# Editing a minibinder against a GreA/GreB C-terminal domain

The target was a Bacteroidota protein containing the C-terminal domain of the transcription elongation factors GreA and GreB.

Target sequence: MVKLKNLNNNSTMEYQIVSESEADLKQKKLSISTPIAKGLLGKVVGDKVEVKVPSGIMKFEILEISL

Starting binder, a helical design of 94 residues: SMDELVFLLDGFLAVQIRRARRGRPASRRRLRQMQDLVEDGVRSATSRRDIRRARIARRVIRLAARQIRAGDPDLARLLRRVRRRAEREFGRVQ

Co-folded model of the target and the binder:
């Protein structure tokens, strides 16, 4: 499970990163193949991550990483 | 939030494009889940900006669903076109 802070509006988001076959948007389970999951590879708590989305660039800070 | 909805919609498209390039069928379950999230966004949007973004998201997911249902063997290319259209349309909303 990862907890992210959206640096544009200070809201938080929580997701579990799972395999493509286990993905479930209603349970907040994101595929490892999504752009955000790829951006999290090798990152630690406190790191900042940028993800390109259709409306621009979303900037996140990693607040928590847990199993 | 509408920022989260746009973010999730883009992730959905990226994954479906990847699946199509690998010859995998589109996930009808994830399509329905994404459609549900978009409809929730349409019902809950209150500001003019969020209403515009919700309508764009609804148009985008309807286009993606149409391409997936058609079963065209070039689905990856068609979905990349949908994703680029989404970038243009969301980029116009200030």
């Amino acid at each position: 499970m990862v907890k992210l802070k959206n640096l544009n509006n200070n809201s938080t988001m929580e997701y579990q990163i799972v395999s493509e076959s286990e993905a479930d948007l209603k349970q907040k389970k994101l595929s490892i193949s999504t752009p955000i999951a790829k951006g999290l590879l090798g990152k630690v708590v406190g790191d900042k991550v940028e993800v390109k989305v259709p409306s621009g660039i979303m900037k996140f800070e990693i607040l928590e990483i847990s199993l | 939030s509408m920022d989260e909805l746009v973010f999730l919609l883009d992730g959905f498209l990226a994954v479906q494009i990847r699946r199509a390039r690998r010859g995998r069928p589109a996930s009808r379950r994830r399509l329905r889940q994404m459609q549900d999230l978009v409809e929730d966004g349409v019902r809950s949007a209150t500001s003019r900006r969020d209403i515009r973004r919700a309508r764009i998201a609804r148009r985008v997911i309807r286009l993606a669903a149409r391409q997936i249902r058609a079963g065209d063997p070039d689905l990856a290319r068609l979905l990349r076109r949908v994703r680029r259209r989404a970038e243009r349309e969301f980029g116009r909303v200030q």

The site of interest on the target included the strand residues Met13, Tyr15, Met58 and Phe60, along with Pro35 and Ile36 in a helix and a loop from Val53 to Ser55. Another stretch, from Glu20 to Lys28, mixed charged and nonpolar side chains.

Every structure and every verdict on binding here was computed, not measured. The starting design was the first running best, although the model could not place it reliably on the target.

## 1. M34K

The first mutant put lysine in place of Met34, in the binder's second helix. With no reliable pose, the methionine had no known partners. The predicted effect was negative. The binder remained unplaced, so contacts offered no explanation.

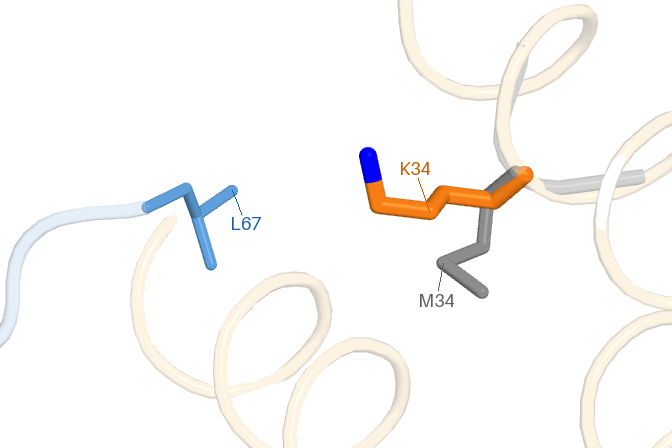
M34K near target Leu67, with the old binder laid onto the new pose; in all close-ups the old side chain is gray, the new one orange and target residues blue. The close-ups each come from a single predicted structure, whose polar contacts are dashed; the description keeps to bonds found in a majority of the models.

## 2. R29Q

In the same helix, binder Arg29, also without assignable contacts, became a neutral glutamine. This was predicted to be harmless but no help, and the edit was dropped.

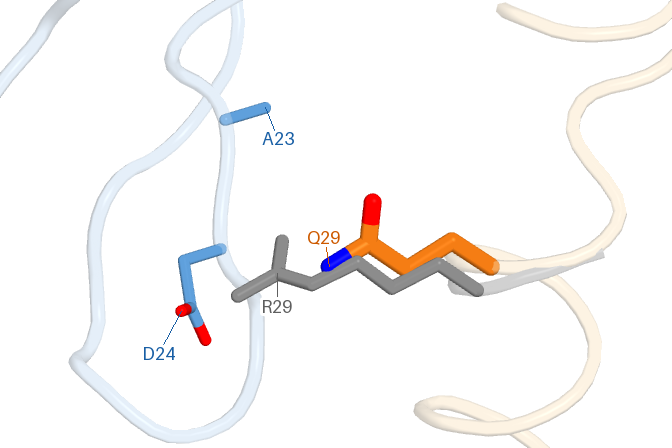
R29Q with target Ala23 and Asp24.

## 3. L8V and R18D

This mutant shortened Leu8 and reversed the charge of Arg18, both in the binder's first helix. By the model, it was about as likely to bind as the start. Its position stayed uncertain, and neither edit was kept.

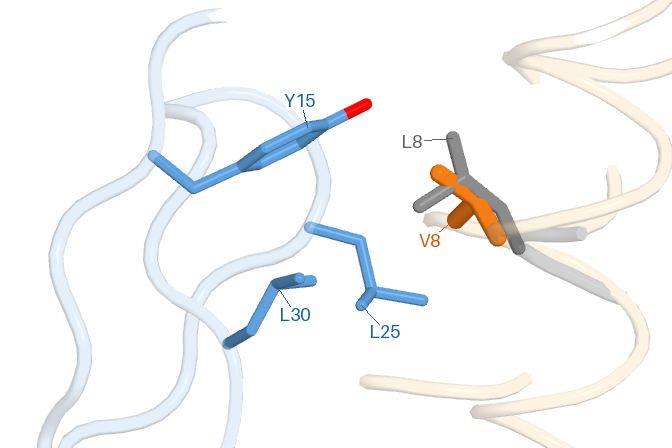
L8V with target Tyr15, Leu25 and Leu30.

## 4. Q33K

Gln33, in the binder's second helix, was exchanged for a positively charged lysine. The edit was predicted to be harmful, with no trustworthy interface to show why.

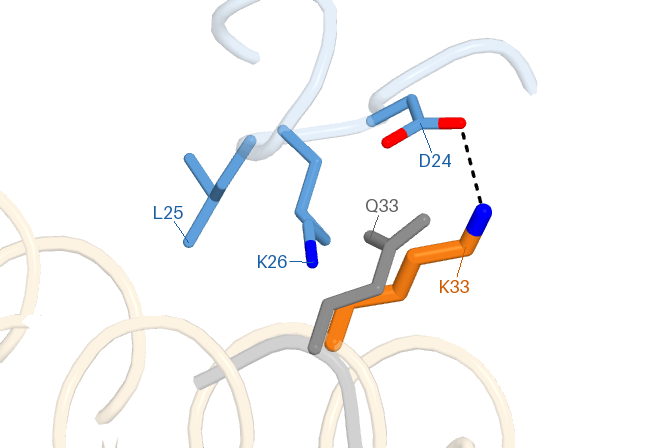
Q33K with target Asp24, Leu25 and Lys26.

## 5. F7W and R18L

In the binder's first helix, Phe7 grew into tryptophan and Arg18 became leucine. The predicted effect was neutral. Together, a larger ring and an extra nonpolar side chain failed to settle the binder on the target.

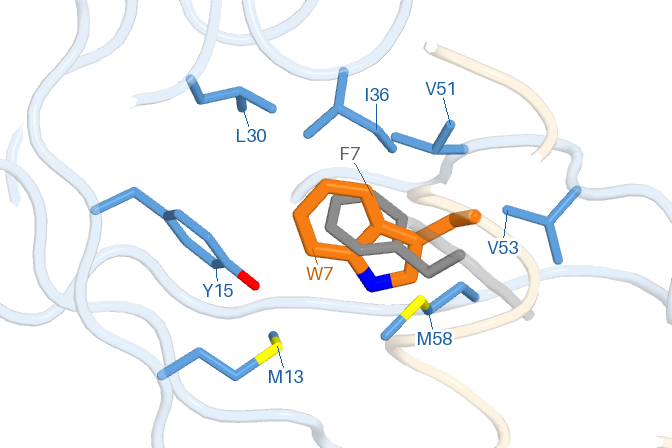
F7W with target Met13, Tyr15, Leu30, Ile36, Val51, Val53 and Met58.

## 6. R19D

Next came a charge reversal at binder Arg19, late in the first helix. The mutant was less likely to bind, by the model, and no dependable pose emerged.

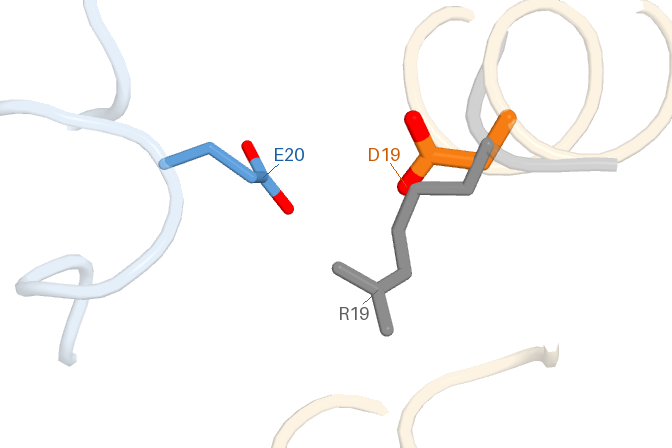
R19D with target Glu20.

## 7. E4D

Near the start of that helix, binder Glu4 became aspartate, keeping its charge but losing one carbon of reach. The predicted effect was negative. Length may have mattered here, although there were no contacts to confirm it.

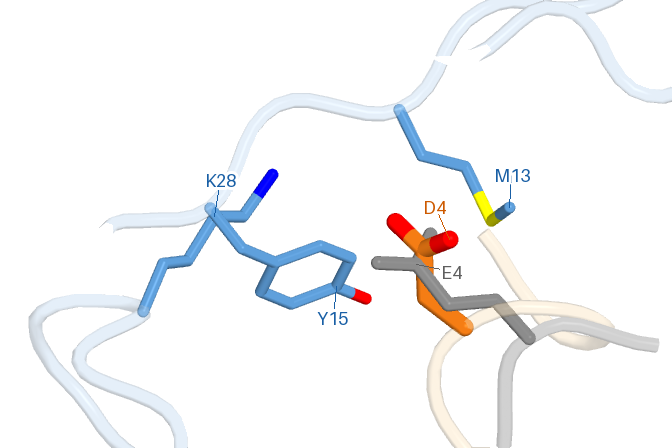
E4D with target Met13, Tyr15 and Lys28.

## 8. R22V

At the far end of the first helix, binder Arg22 gave way to a small, branched valine. The prediction hardly moved, and the starting design remained the running best.

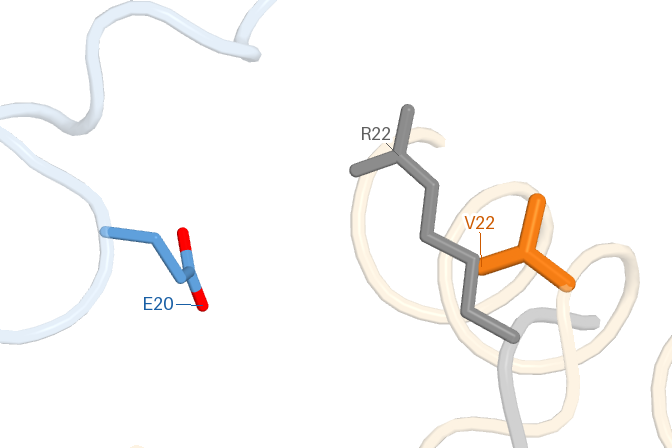
R22V with target Glu20.

## 9. Q33F

Binder Gln33 was edited again, this time to an aromatic phenylalanine. Like lysine, it was predicted to be harmful. The pose was still unresolved, but the two results suggested that glutamine's neutral, polar amide suited this position.

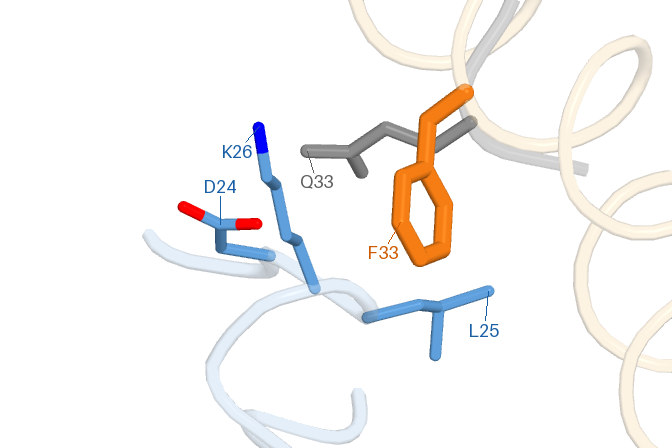
Q33F with target Asp24, Leu25 and Lys26.

## 10. V15M and R29Y

This mutant lengthened Val15 in the binder's first helix and replaced Arg29 in the second with tyrosine. The model judged it less likely to bind. With two edits and no firm pose, the cause was left open.

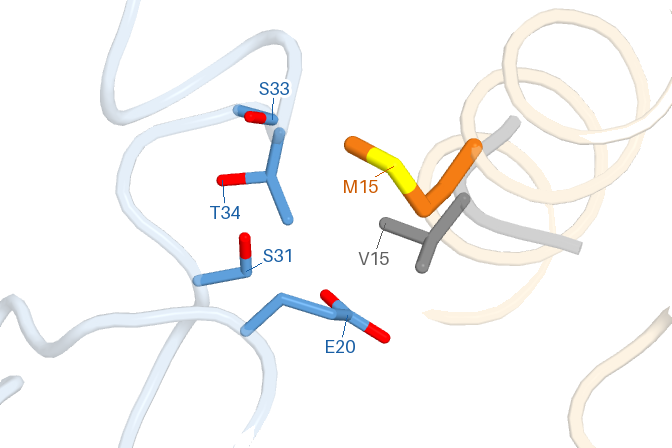
V15M with target Glu20, Ser31, Ser33 and Thr34.

## 11. V15M

Here the methionine at binder position 15 was tried alone. The predicted effect was again negative, so the tyrosine was not needed to explain the previous loss. A compact side chain may have fitted better, though no contacts could show this.

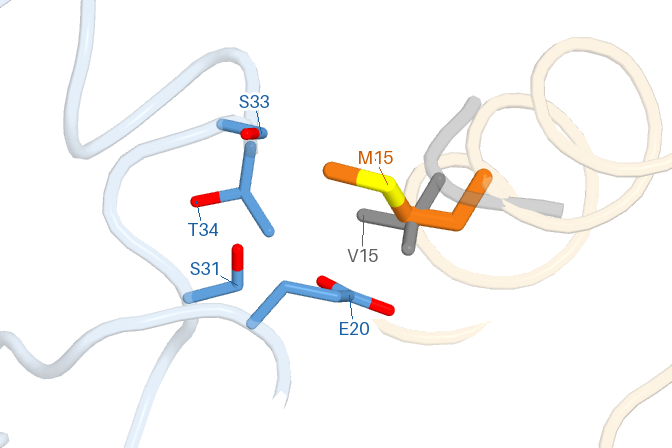
V15M alone, with target Glu20, Ser31, Ser33 and Thr34.

## 12. D10E

Asp10, midway along the binder's first helix, became glutamate, which was longer but equally negative. The edit was predicted to make little difference, and the binder still had no settled position.

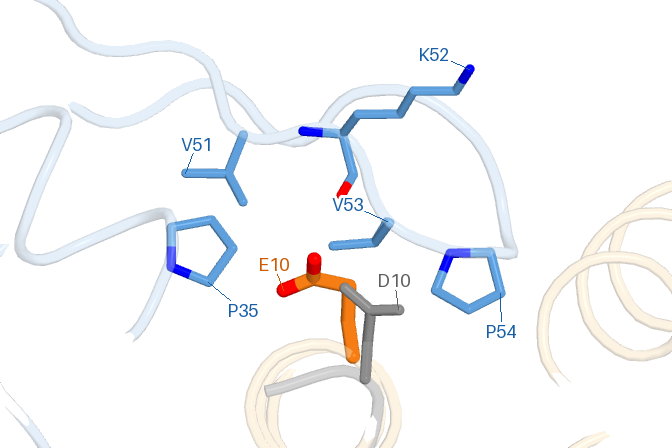
D10E with target Pro35, Val51, Lys52, Val53 and Pro54.

## 13. F7M

Binder Phe7, which had no established partners, was replaced by methionine. The predicted effect was strongly positive, and this mutant became the running best.

The model now placed the binder with confidence. Met7 nestled against target Tyr15, Ile36, Val53, Met58 and Phe60, a largely hydrophobic patch. Methionine is unbranched and flexible, so it probably followed the contours of that patch in a way the rigid rings of phenylalanine and tryptophan could not.

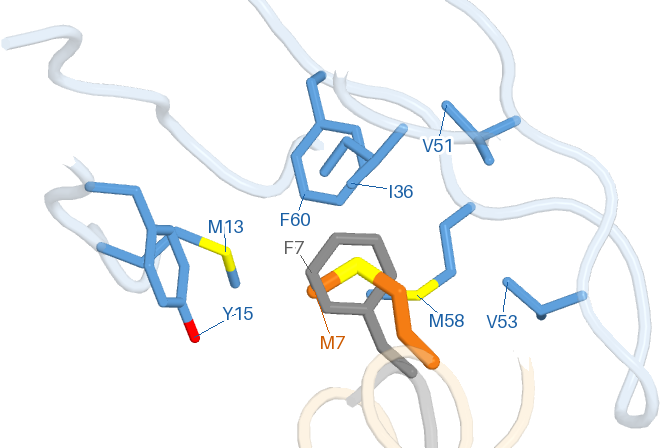
F7M with target Met13, Tyr15, Ile36, Val51, Val53, Met58 and Phe60.

## 14. M7Y and R19Y

Two tyrosines went into the new running best. One replaced binder Met7 in the hydrophobic patch, and the other replaced Arg19, which had formed a salt bridge with target Glu20. The mutant was far less likely to bind, by the model, and was discarded.

The reliable pose had vanished. A ring at position 7 may again have fitted poorly, and tyrosine at 19 could not supply a positive charge. Either edit, or both, could have been responsible.

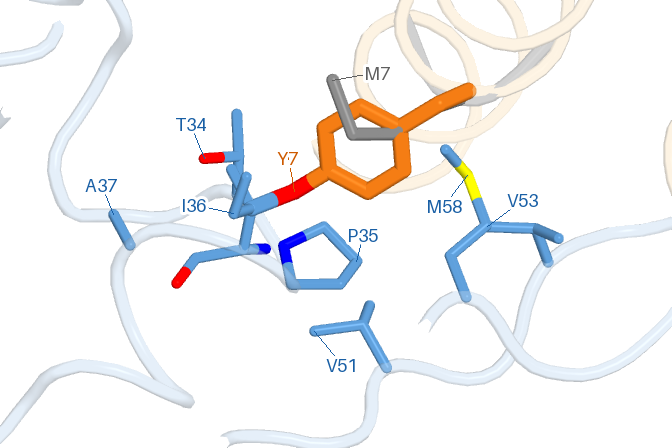
M7Y with target Thr34, Pro35, Ile36, Ala37, Val51, Val53 and Met58.

## 15. D10N

With Met7 and Arg19 in place, binder Asp10 became asparagine. The aspartate had rested against target Pro54. This edit was predicted to be very helpful and was carried forward.

Asn10 hydrogen-bonded to the backbone of target Lys52 and lay against both Val53 and Pro54. An amide can donate a hydrogen bond to a backbone carbonyl, which charged aspartate and glutamate cannot, and it is cheaper to bury beside nonpolar groups. That was the likely advantage.

Nearby contacts shifted too. Binder Asp3 gained a hydrogen bond to target Asn6. Binder Val6 moved from target Pro54 to Val53 and Met58, while Met7 let go of those two residues.

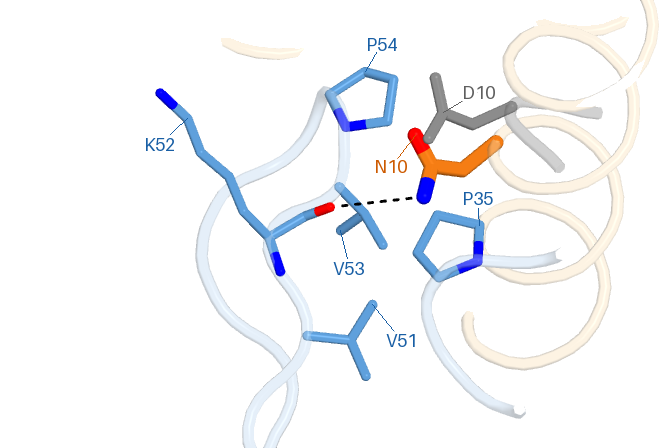
D10N with target Pro35, Val51, Lys52, Val53 and Pro54.

## 16. V6I and R30A

This mutant enlarged Val6 in the binder's first helix and trimmed Arg30 in the second. Val6 had touched target Val53 and Met58. Arg30 had lain against target Glu20 and Ala23, with a hydrogen bond to the Glu20 backbone. The model rated the mutant more likely to bind, and it became the running best.

Ile6 kept the valine's partners and also reached target Ser55. Ala30 made no lasting contact, but binder Arg19 formed a salt bridge with target Glu20, as it had in mutant 13. The gain may have come from fuller packing at position 6, less crowding of arginines around Glu20, or both; the edits were never separated.

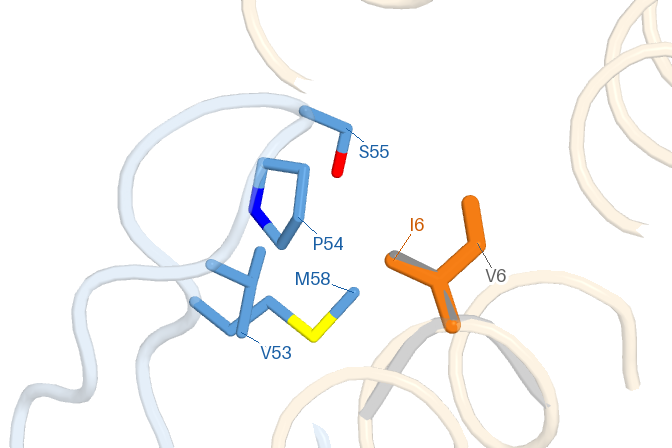
V6I with target Val53, Pro54, Ser55 and Met58.

## What the target wants from a binder

The best design overall carried V6I, F7M, D10N and R30A. It had a confidently modelled interface and was predicted to be far more likely to bind than the start.

Final sequence: SMDELIMLLNGFLAVQIRRARRGRPASRRALRQMQDLVEDGVRSATSRRDIRRARIARRVIRLAARQIRAGDPDLARLLRRVRRRAEREFGRVQ

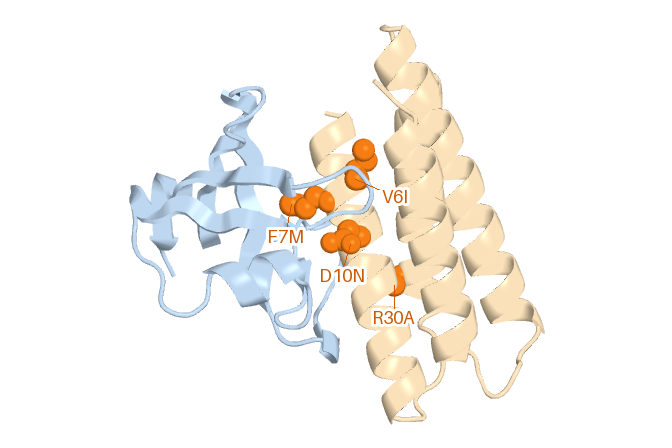
The final complex, with the target pale blue, the binder pale orange and side chains that differ from the start as orange spheres.

The predictions favored a first helix with a flexible, nonpolar methionine at position 7, lying against target Met13, Tyr15, Ile36 and Phe60. They also favored a neutral amide at position 10, bonded to the target's Lys52 backbone. These two positions had the clearest support from single edits. Isoleucine at 6 and alanine at 30 were supported only as a pair.

Around that core, the modelled interface paired opposite charges. Binder Glu4 met target Lys28 and also hydrogen-bonded to Tyr15, while binder Arg18 and Arg19 met target Glu20, although Arg18 also sat near the like-charged Lys38. Binder Val15 fitted against target Glu20, Ser33 and Thr34.

In the second helix, binder Arg29 paired with target Asp24, and binder Asp36 with target Lys26. Binder Gln33 hydrogen-bonded to Asp24 and the Leu25 backbone, and binder Met34 and Leu37 covered that leucine. From the fourth helix, binder Ala86, Glu87 and Phe90 leaned on target Pro54.

The predictions argued against aromatic rings at binder position 7 and acids at 10. They also disfavored aspartate at 4 or 19, methionine at 15, lysine or phenylalanine at 33, and lysine at 34. That second group made chemical sense in the final model, but it was tried before the binder had a reliable pose, so those warnings were less certain.